Designing a minibinder for bacterial gluconokinase

The surface this minibinder covers on bacterial gluconokinase, the enzyme that phosphorylates gluconate, combines short helices with exposed loops and mixes oily side chains with charged ones. Nothing here is measured in a laboratory: the structures and the effects on binding are all computed.

The target sequence: MTKHYVIMGICGCGKTTAAQTIEQHLNCAYAEGDDFHTQANRDKMGAGIPLTDEDRFPWLENLRDWMSEQAQNGATHTVVTCSALKKIYRDILRGAQGDVYFVHLSPPVELNRERMAARQGHYMKASMVDSQLAILEPLQSDELGIVIDNAGSPEDVAVDIRAWLDSEH

The 77-residue starting binder: MSPSARRRLRFYSRALASADANPGQYSEEAREFLREFVQAMADGELTPDEIDSFAGVAHDQFFDISLERFDEELEQQ

This is the structural model for those sequences.
């Protein structure tokens, strides 16, 4: 059964670098989730019109279908990038043929908040940092995958990912 | 303000106006974040790195596209 790895997390957490680590380690099929947006979504982005959840569903279905196509073509593994911050988005991706694992790159929340505040010399609005935290729905116990602490260097993340890939998971 | 920062301020101001014109399609929390981000940029309260960081939050909430890919889209005529 094909194993799909979805590298998830907030914008800027290093999803592409982590996906490339997996691709190189497993020599597997790789895709960037950003490439699967519909033309309708691209038009909205160009016009400054925010996406709704309903706009996201066809995008996520396109990525799911690509993952299933790889499985149908005999791939043993795939890796894709996708923020995948809500469980309803992850549920769509979990519909792919095979087993879907989420690799969540999670930076330390407290450190990020303190760095932001210190850099301004006055209070960063805590609502801006807390808004970042509020959009992430943590992986649930019924979801396969791992949370990787993204506080270290990119090499620290790569070591942790490779160790997990080599483990029985 | 640099031309790049001015382009971003205009973009997120349009996004805010669009979100406010359709209250109920976006969470009140997401709209309030976007409002605070736009205001902080306009008031000059954010460094370039902070603008990038909070733009990332906005993209997670509203566009689901990487900042690198988004900047490429902004450069198009």
């Amino acid at each position: 059964m094909t194993k799909h790895y979805v590298i998830m997390g907030i914008c800027g957490c290093g999803k592409t670098t982590a996906a490339q680590t997996i691709e190189q380690h497993l020599n597997c099929a790789y895709a960037e989730g950003d490439d699967f947006h519909t033309q309708a979504n691209r038009d909205k982005m160009g016009a400054g019109i925010p996406l709704t959840d309903e706009d996201r569903f066809p995008w996520l279905e396109n990525l799911r279908d690509w993952m299933s196509e790889q499985a149908q073509n005999g791939a043993t593994h795939t890796v894709v990038t996708c923020s995948a911050l809500k469980k309803i988005y992850r549920d769509i991706l979990r519909g792919a043929q095979g087993d879907v694992y989420f690799v969540h790159l999670s930076p330390p929340v407290e450190l990020n908040r303190e760095r932001m505040a210190a850099r301004q010399g006055h209070y960063m609005k805590a609502s801006m940092v807390d808004s970042q935290l509020a959009i992430l729905e943590p992986l649930q116990s019924d979801e396969l995958g791992i949370v990787i602490d993204n506080a270290g260097s990119p090499e620290d993340v790569a070591v942790d990912i490779r160790a997990w890939l080599d483990s029985e998971h | 303000m640099s031309p790049s920062a001015r382009r971003r301020l205009r973009f997120y101001s349009r996004a805010l106006a669009s979100a406010d014109a359709n209250p109920g399609q976006y969470s009140e929390e997401a709209r309030e974040f976007l409002r605070e981000f736009v205001q902080a940029m306009a008031d000059g309260e954010l460094t370039p790195d902070e603008i990038d960081s909070f733009a990332g939050v906005a993209h997670d909430q509203f566009f689901d596209i990487s900042l690198e890919r988004f900047d490429e889209e902004l450069e198009q005529q």

Each design makes its replacements in the parent sequence, the best binder so far, and is compared with it. Residues belong to the binder unless identified as the target's.

Q: What happens with arginine 14 to lysine, glutamate 45 to lysine and leucine 67 to glutamate? Arg14 grazes target residues 46 to 48, the Glu45 backbone hydrogen-bonds to target Gln120, and Leu67 brushes target Cys11.

A: Predicted binding is reduced, and the parent stays. Lys14 hydrogen-bonds to the backbone of target Ala47 and Lys45 rests on target Tyr123, but Glu67 has no steady partner. Losing the Gln120 bond and some packing elsewhere may outweigh the additions.

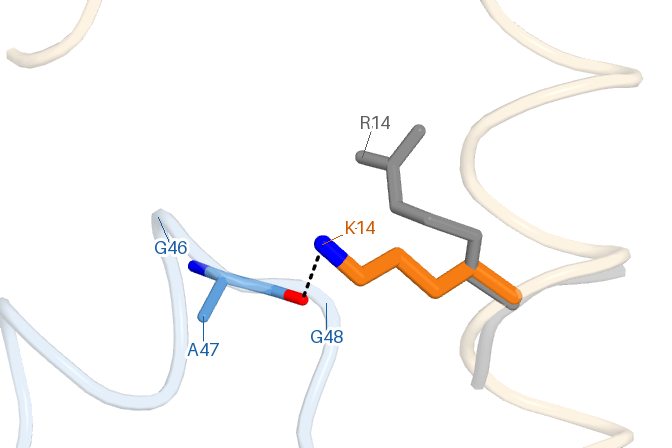
Arginine 14 to lysine near target Gly46, Ala47 and Gly48, with the old side chain gray, the new one orange and target residues blue. Here and below, any dashes link polar atoms that lie close in one sampled model; some don't hold up in repeat predictions, and the text doesn't count them.

Q: How about phenylalanine 37 to methionine, phenylalanine 62 to glutamate and aspartate 64 to lysine? Phe37 skims target Met128. Phe62 lies on target Pro50 and pairs backbones with target Leu51. Asp64 salt-bridges to target Arg56 and contacts the target's His37, Trp59 and Ser83.

A: This is a large predicted loss and is discarded. No reliable bound arrangement emerges. A positive charge facing target Arg56 and a carboxylate against target Pro50 are both plausible causes.

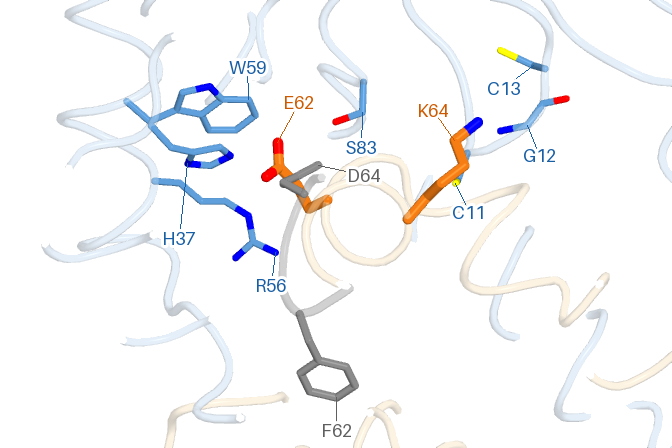
Aspartate 64 to lysine and phenylalanine 62 to glutamate, overlaid on the parent's pose, with target His37, Arg56, Trp59 and Ser83.

Q: What do glutamate 29 to alanine and leucine 67 to proline do? The old residues lightly touch target Ser131 and Cys11, respectively.

A: Predicted binding is essentially unchanged, so the parent remains. Ala29 still grazes target Ser131 and Pro67 settles against target Cys11. Both positions seem peripheral here.

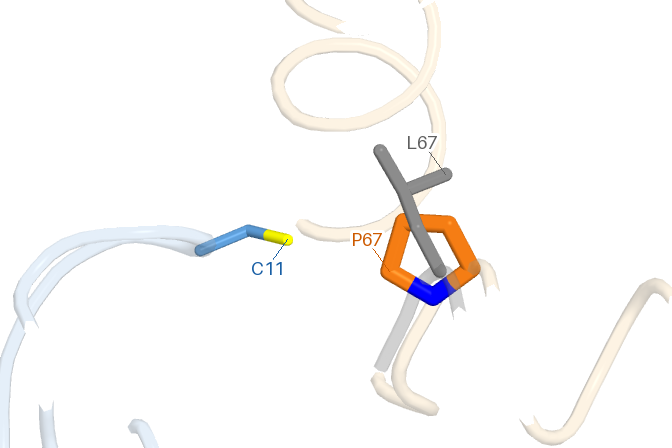
Leucine 67 to proline beside target Cys11.

Q: How do alanine 15 to aspartate and phenylalanine 54 to tyrosine fare? Ala15 sits against target Pro50, and Phe54 against the target's Met116, Met124 and Met128.

A: The calculation strongly disfavors the pair, which is dropped. The binder's placement becomes uncertain. Either a charge beside the proline or a hydroxyl among the methionines could be responsible.

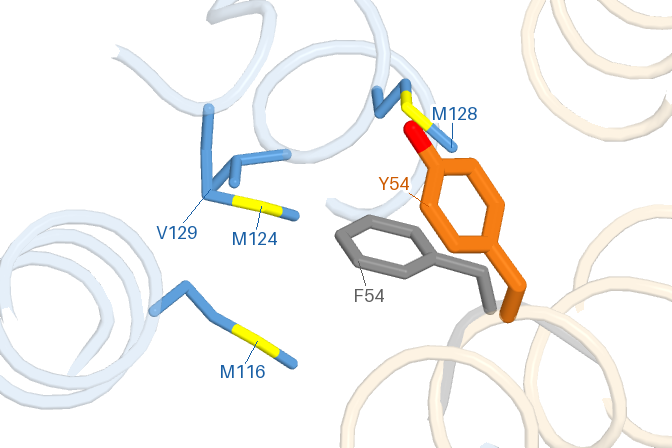
Phenylalanine 54 to tyrosine, overlaid on the parent's pose, with target Met116, Met124 and Met128.

Q: And phenylalanine 54 to tyrosine with serine 18 to asparagine and glutamate 73 to isoleucine? Phe54 meets those same methionines, Ser18 skims target residues 48 to 50, and Glu73 has no lasting contact.

A: The predicted gain is large, and this becomes the parent sequence. Tyr54 leans on target Met124, while Asn18 only grazes the target. Ile73 packs against target Arg42 and Met45, and Phe70 now reaches that methionine too. This added nonpolar cover may help, though no replacement is tested alone. Since tyrosine is tolerated here, Asp15 is the likelier problem in the previous design.

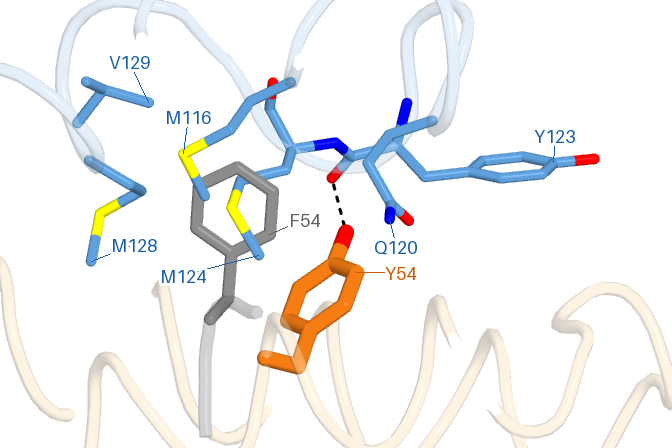
Phenylalanine 54 to tyrosine among target Met116, Tyr123, Met124 and Met128.

Q: What follows from phenylalanine 62 to leucine and phenylalanine 70 to glutamine? Phe62 contacts target Pro50 and Leu51, and Phe70 covers target Met45.

A: The result is a much poorer predicted binder and is set aside. Leu62 keeps the same partners, whereas Gln70 loses hold of the target. Uncovering target Met45 is a likely cost, although the smaller leucine may also contribute.

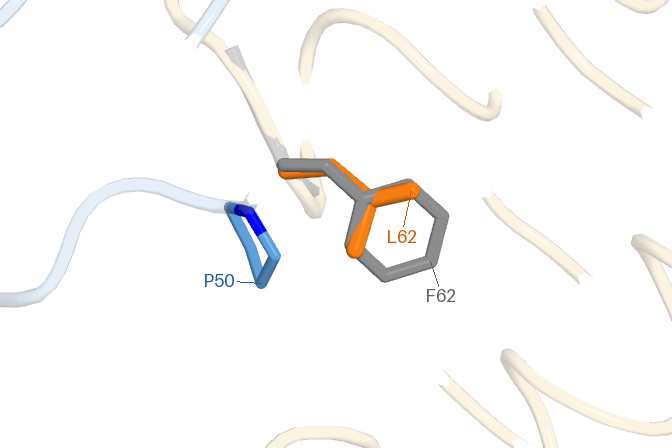
Phenylalanine 62 to leucine beside target Pro50.

Q: What about glutamate 29 to glycine, leucine 46 to phenylalanine and aspartate 60 to proline? Glu29 now hydrogen-bonds to target Ser131, and Leu46 has no regular partner. Asp60 lies against the target's Ile10, Cys11 and Leu85, hydrogen-bonding to its Cys11 backbone and Gln132.

A: The combination is computed to be highly unfavorable, leaving the parent in place. Gly29 loses contact, Phe46 brushes target His122, and Pro60 rests on target Gln132 and Ile135. The backbone bond between Phe62 and target Leu51 also disappears, suggesting that proline distorts this helix.

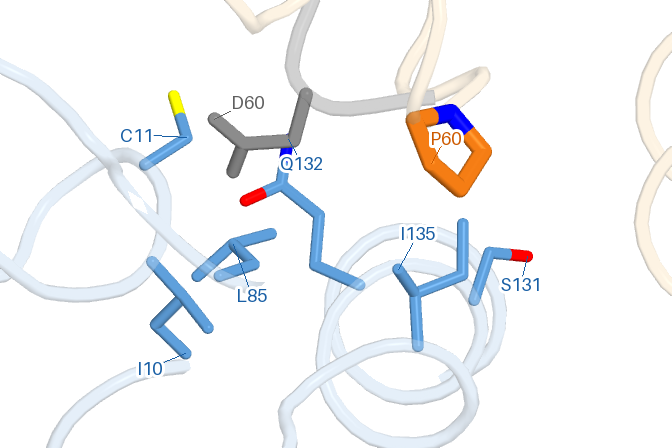
Aspartate 60 to proline with target Ile10, Cys11, Leu85, Gln132 and Ile135.

Q: How do tyrosine 54 to leucine and isoleucine 65 to valine compare? Tyr54 touches target Met124, and Ile65 touches target Asp34 and Met45.

A: They bring a predicted loss and are not kept. Leu54 shifts to target Met116 and Met128, while Val65 retains its neighbors. Smaller side chains may fill these spaces less well.

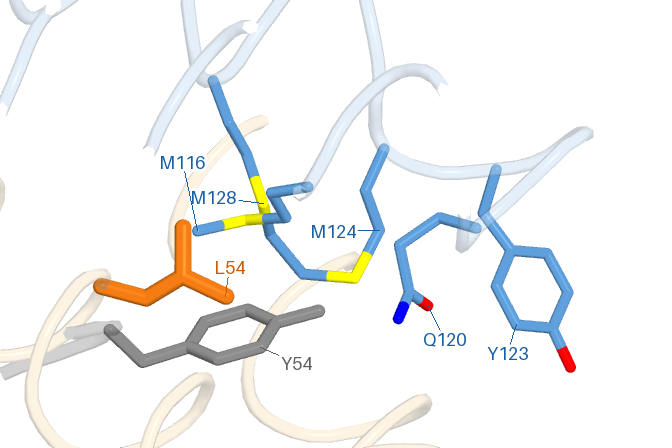
Tyrosine 54 to leucine near target Met116, Met124 and Met128.

Q: What comes of asparagine 18 to isoleucine, histidine 59 to phenylalanine and aspartate 64 to asparagine? Asn18 skims target residues 47 to 49, His59 grazes target Cys11, and Asp64 holds its salt bridge to target Arg56.

A: The calculation disfavors this design, so the parent continues. Ile18 packs on target Ile49 and Pro50, and Phe59 finds no stable contact. Asn64 still hydrogen-bonds to target Arg56 and Ser83, but the missing charge probably matters.

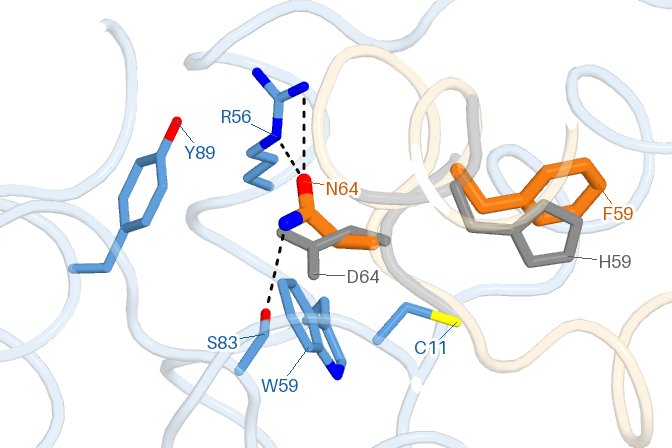
Aspartate 64 to asparagine and histidine 59 to phenylalanine, with target Cys11, Arg56, Trp59 and Ser83.

Q: What is the effect of alanine 15 to valine and aspartate 60 to glutamate? Ala15 now just reaches target Gly48, while Asp60 contacts the target's Ile10, Cys11, Leu85 and Gln132.

A: Predicted binding is improved, and both replacements enter the parent sequence. Val15 rests on target Gly48 and Pro50, and Asn18 gains a hydrogen bond to the Gly48 backbone. Glu60 touches only target Cys11, so a closer fit around Val15 is the more apparent explanation, though the two are not separated.

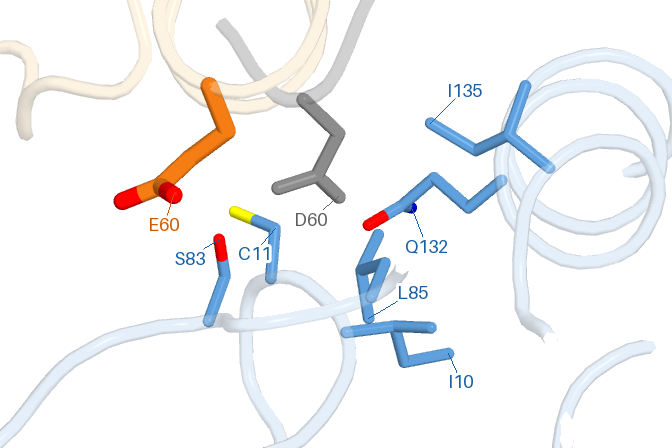
Aspartate 60 to glutamate with target Ile10, Cys11, Leu85 and Gln132.

Q: Where do valine 15 to isoleucine and tyrosine 26 to phenylalanine lead? Val15 covers target Gly48 and Pro50. Tyr26 packs against target Pro50 and Leu51 and hydrogen-bonds to their backbone.

A: The calculation sees little difference, and the parent is retained. Ile15 keeps the same partners. Phe26 gives up the hydrogen bonds but extends its packing to target Thr52, which may compensate.

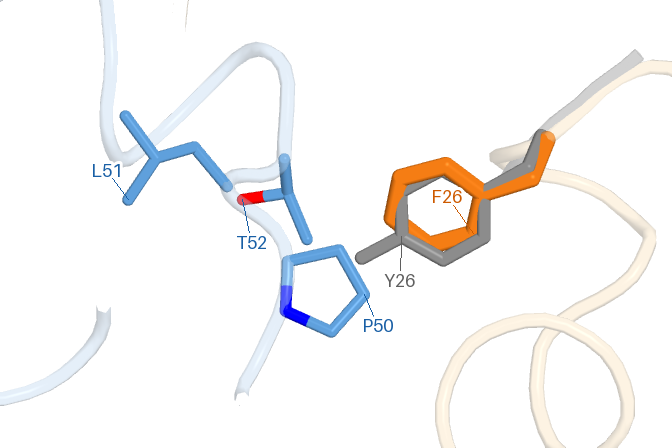
Tyrosine 26 to phenylalanine beside target Pro50, Leu51 and Thr52.

Q: What about glutamate 29 to glutamine, phenylalanine 37 to leucine and aspartate 64 to asparagine? Glu29 rests on target Ser131 and Ala134, Phe37 has no steady contact, and Asp64 pairs with target Arg56.

A: This is a poorer predicted binder and goes no further. Gln29 keeps only target Ser131, and Leu37 stays clear of the target. Asn64 again trades the salt bridge for a hydrogen bond, strengthening the inference that the charge matters.

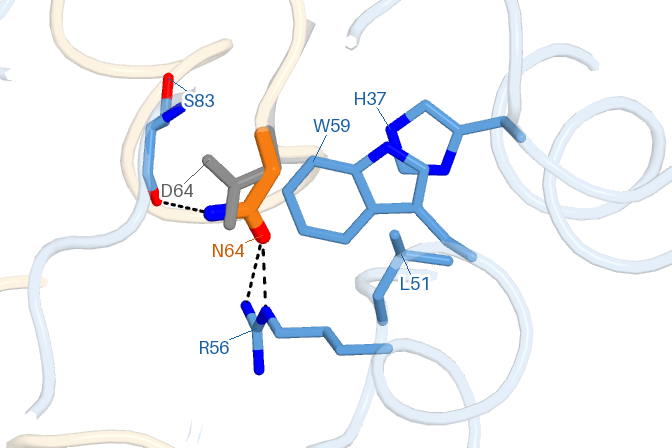
Aspartate 64 to asparagine among target His37, Arg56, Trp59 and Ser83.

Q: How do phenylalanine 33 to asparagine and glutamine 61 to tyrosine perform? Phe33 covers the target's Ser127, Met128 and Ser131. Gln61 hydrogen-bonds to target Ser131, touches target Gln132 and binds target Arg56 through its backbone.

A: Predicted binding holds about level, and neither is adopted. Asn33 hydrogen-bonds to the backbone of target Met124. Tyr61 keeps the backbone bond and lies across the target's Met128, Ser131 and Ile135, so one ring may stand in for the other.

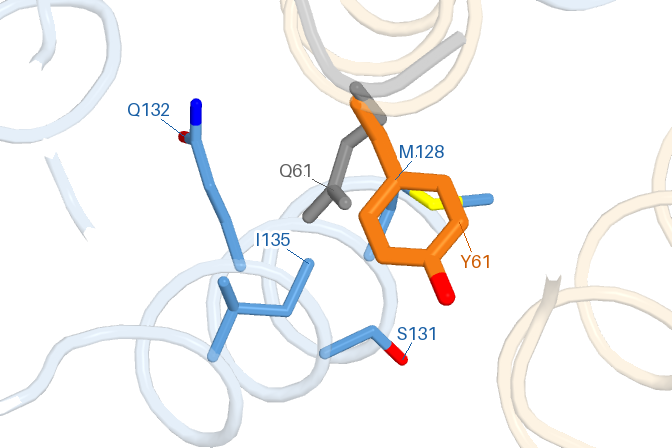
Glutamine 61 to tyrosine with target Met128, Ser131, Gln132 and Ile135.

Q: What happens with asparagine 18 to glutamate, glutamate 36 to arginine and glutamate 60 to asparagine? Asn18 hydrogen-bonds to target Gly48 and touches target Pro50, Glu36 hydrogen-bonds to target Ser127, and Glu60 meets target Cys11.

A: There is no clear predicted gain or loss, so the parent stands. Glu18 packs on target Ile49 and Pro50, Arg36 on target Tyr123 and Met124, and Asn60 on target Cys11. These positions appear to accept varied polar residues.

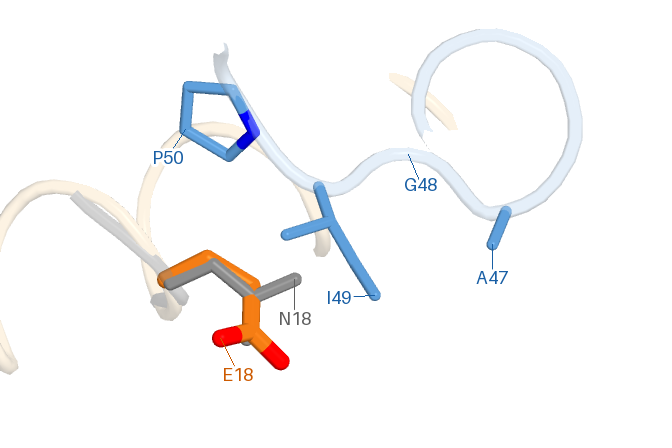
Asparagine 18 to glutamate along target Ala47, Gly48, Ile49 and Pro50.

Q: What do glutamate 60 to leucine and isoleucine 65 to tyrosine do? Glu60 touches target Cys11, and Ile65 nestles against the target's Asp34, His37 and Met45.

A: A large predicted loss rules out the pair. No dependable complex is modelled. Tyrosine may be too bulky at 65, or position 60 may need a polar side chain.

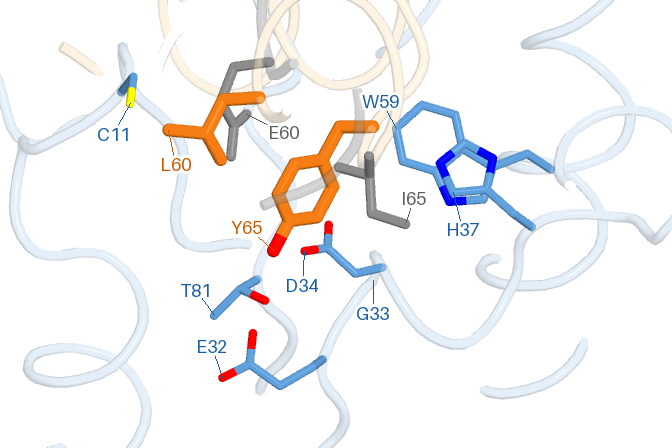
Glutamate 60 to leucine and isoleucine 65 to tyrosine, overlaid on the parent's pose, with target Cys11, Asp34, His37 and Trp59.

The best design overall carries Val15, Asn18, Tyr54, Glu60 and Ile73. It is a far better predicted binder than the start, with a confidently modelled interface.

Its sequence: MSPSARRRLRFYSRVLANADANPGQYSEEAREFLREFVQAMADGELTPDEIDSYAGVAHEQFFDISLERFDEILEQQ

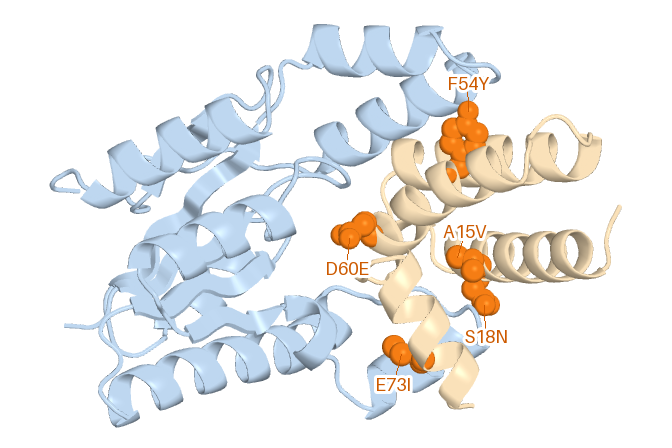
The whole final complex, with the target pale blue, the binder pale orange and side chains that differ from the start as orange spheres.

The predictions favor an interface centered on binder residues 61 to 66, with a negatively charged Asp64 facing target Arg56. Around it they favor nonpolar cover: Phe62, Phe63 and valine or isoleucine at 15 on the target's Gly48 to Pro50 loop, and Ile65, Phe70 and Ile73 around target Met45 and Arg42. An aromatic ring at 54 suits target Met124 and Met128, and a polar residue suits position 60.

Because replacements come in groups, the warnings are inferences. The calculations argue against removing or reversing the charge at 64, placing carboxylates at 15 or 62, putting proline or leucine at 60, adding bulk at 65, and making position 70 polar.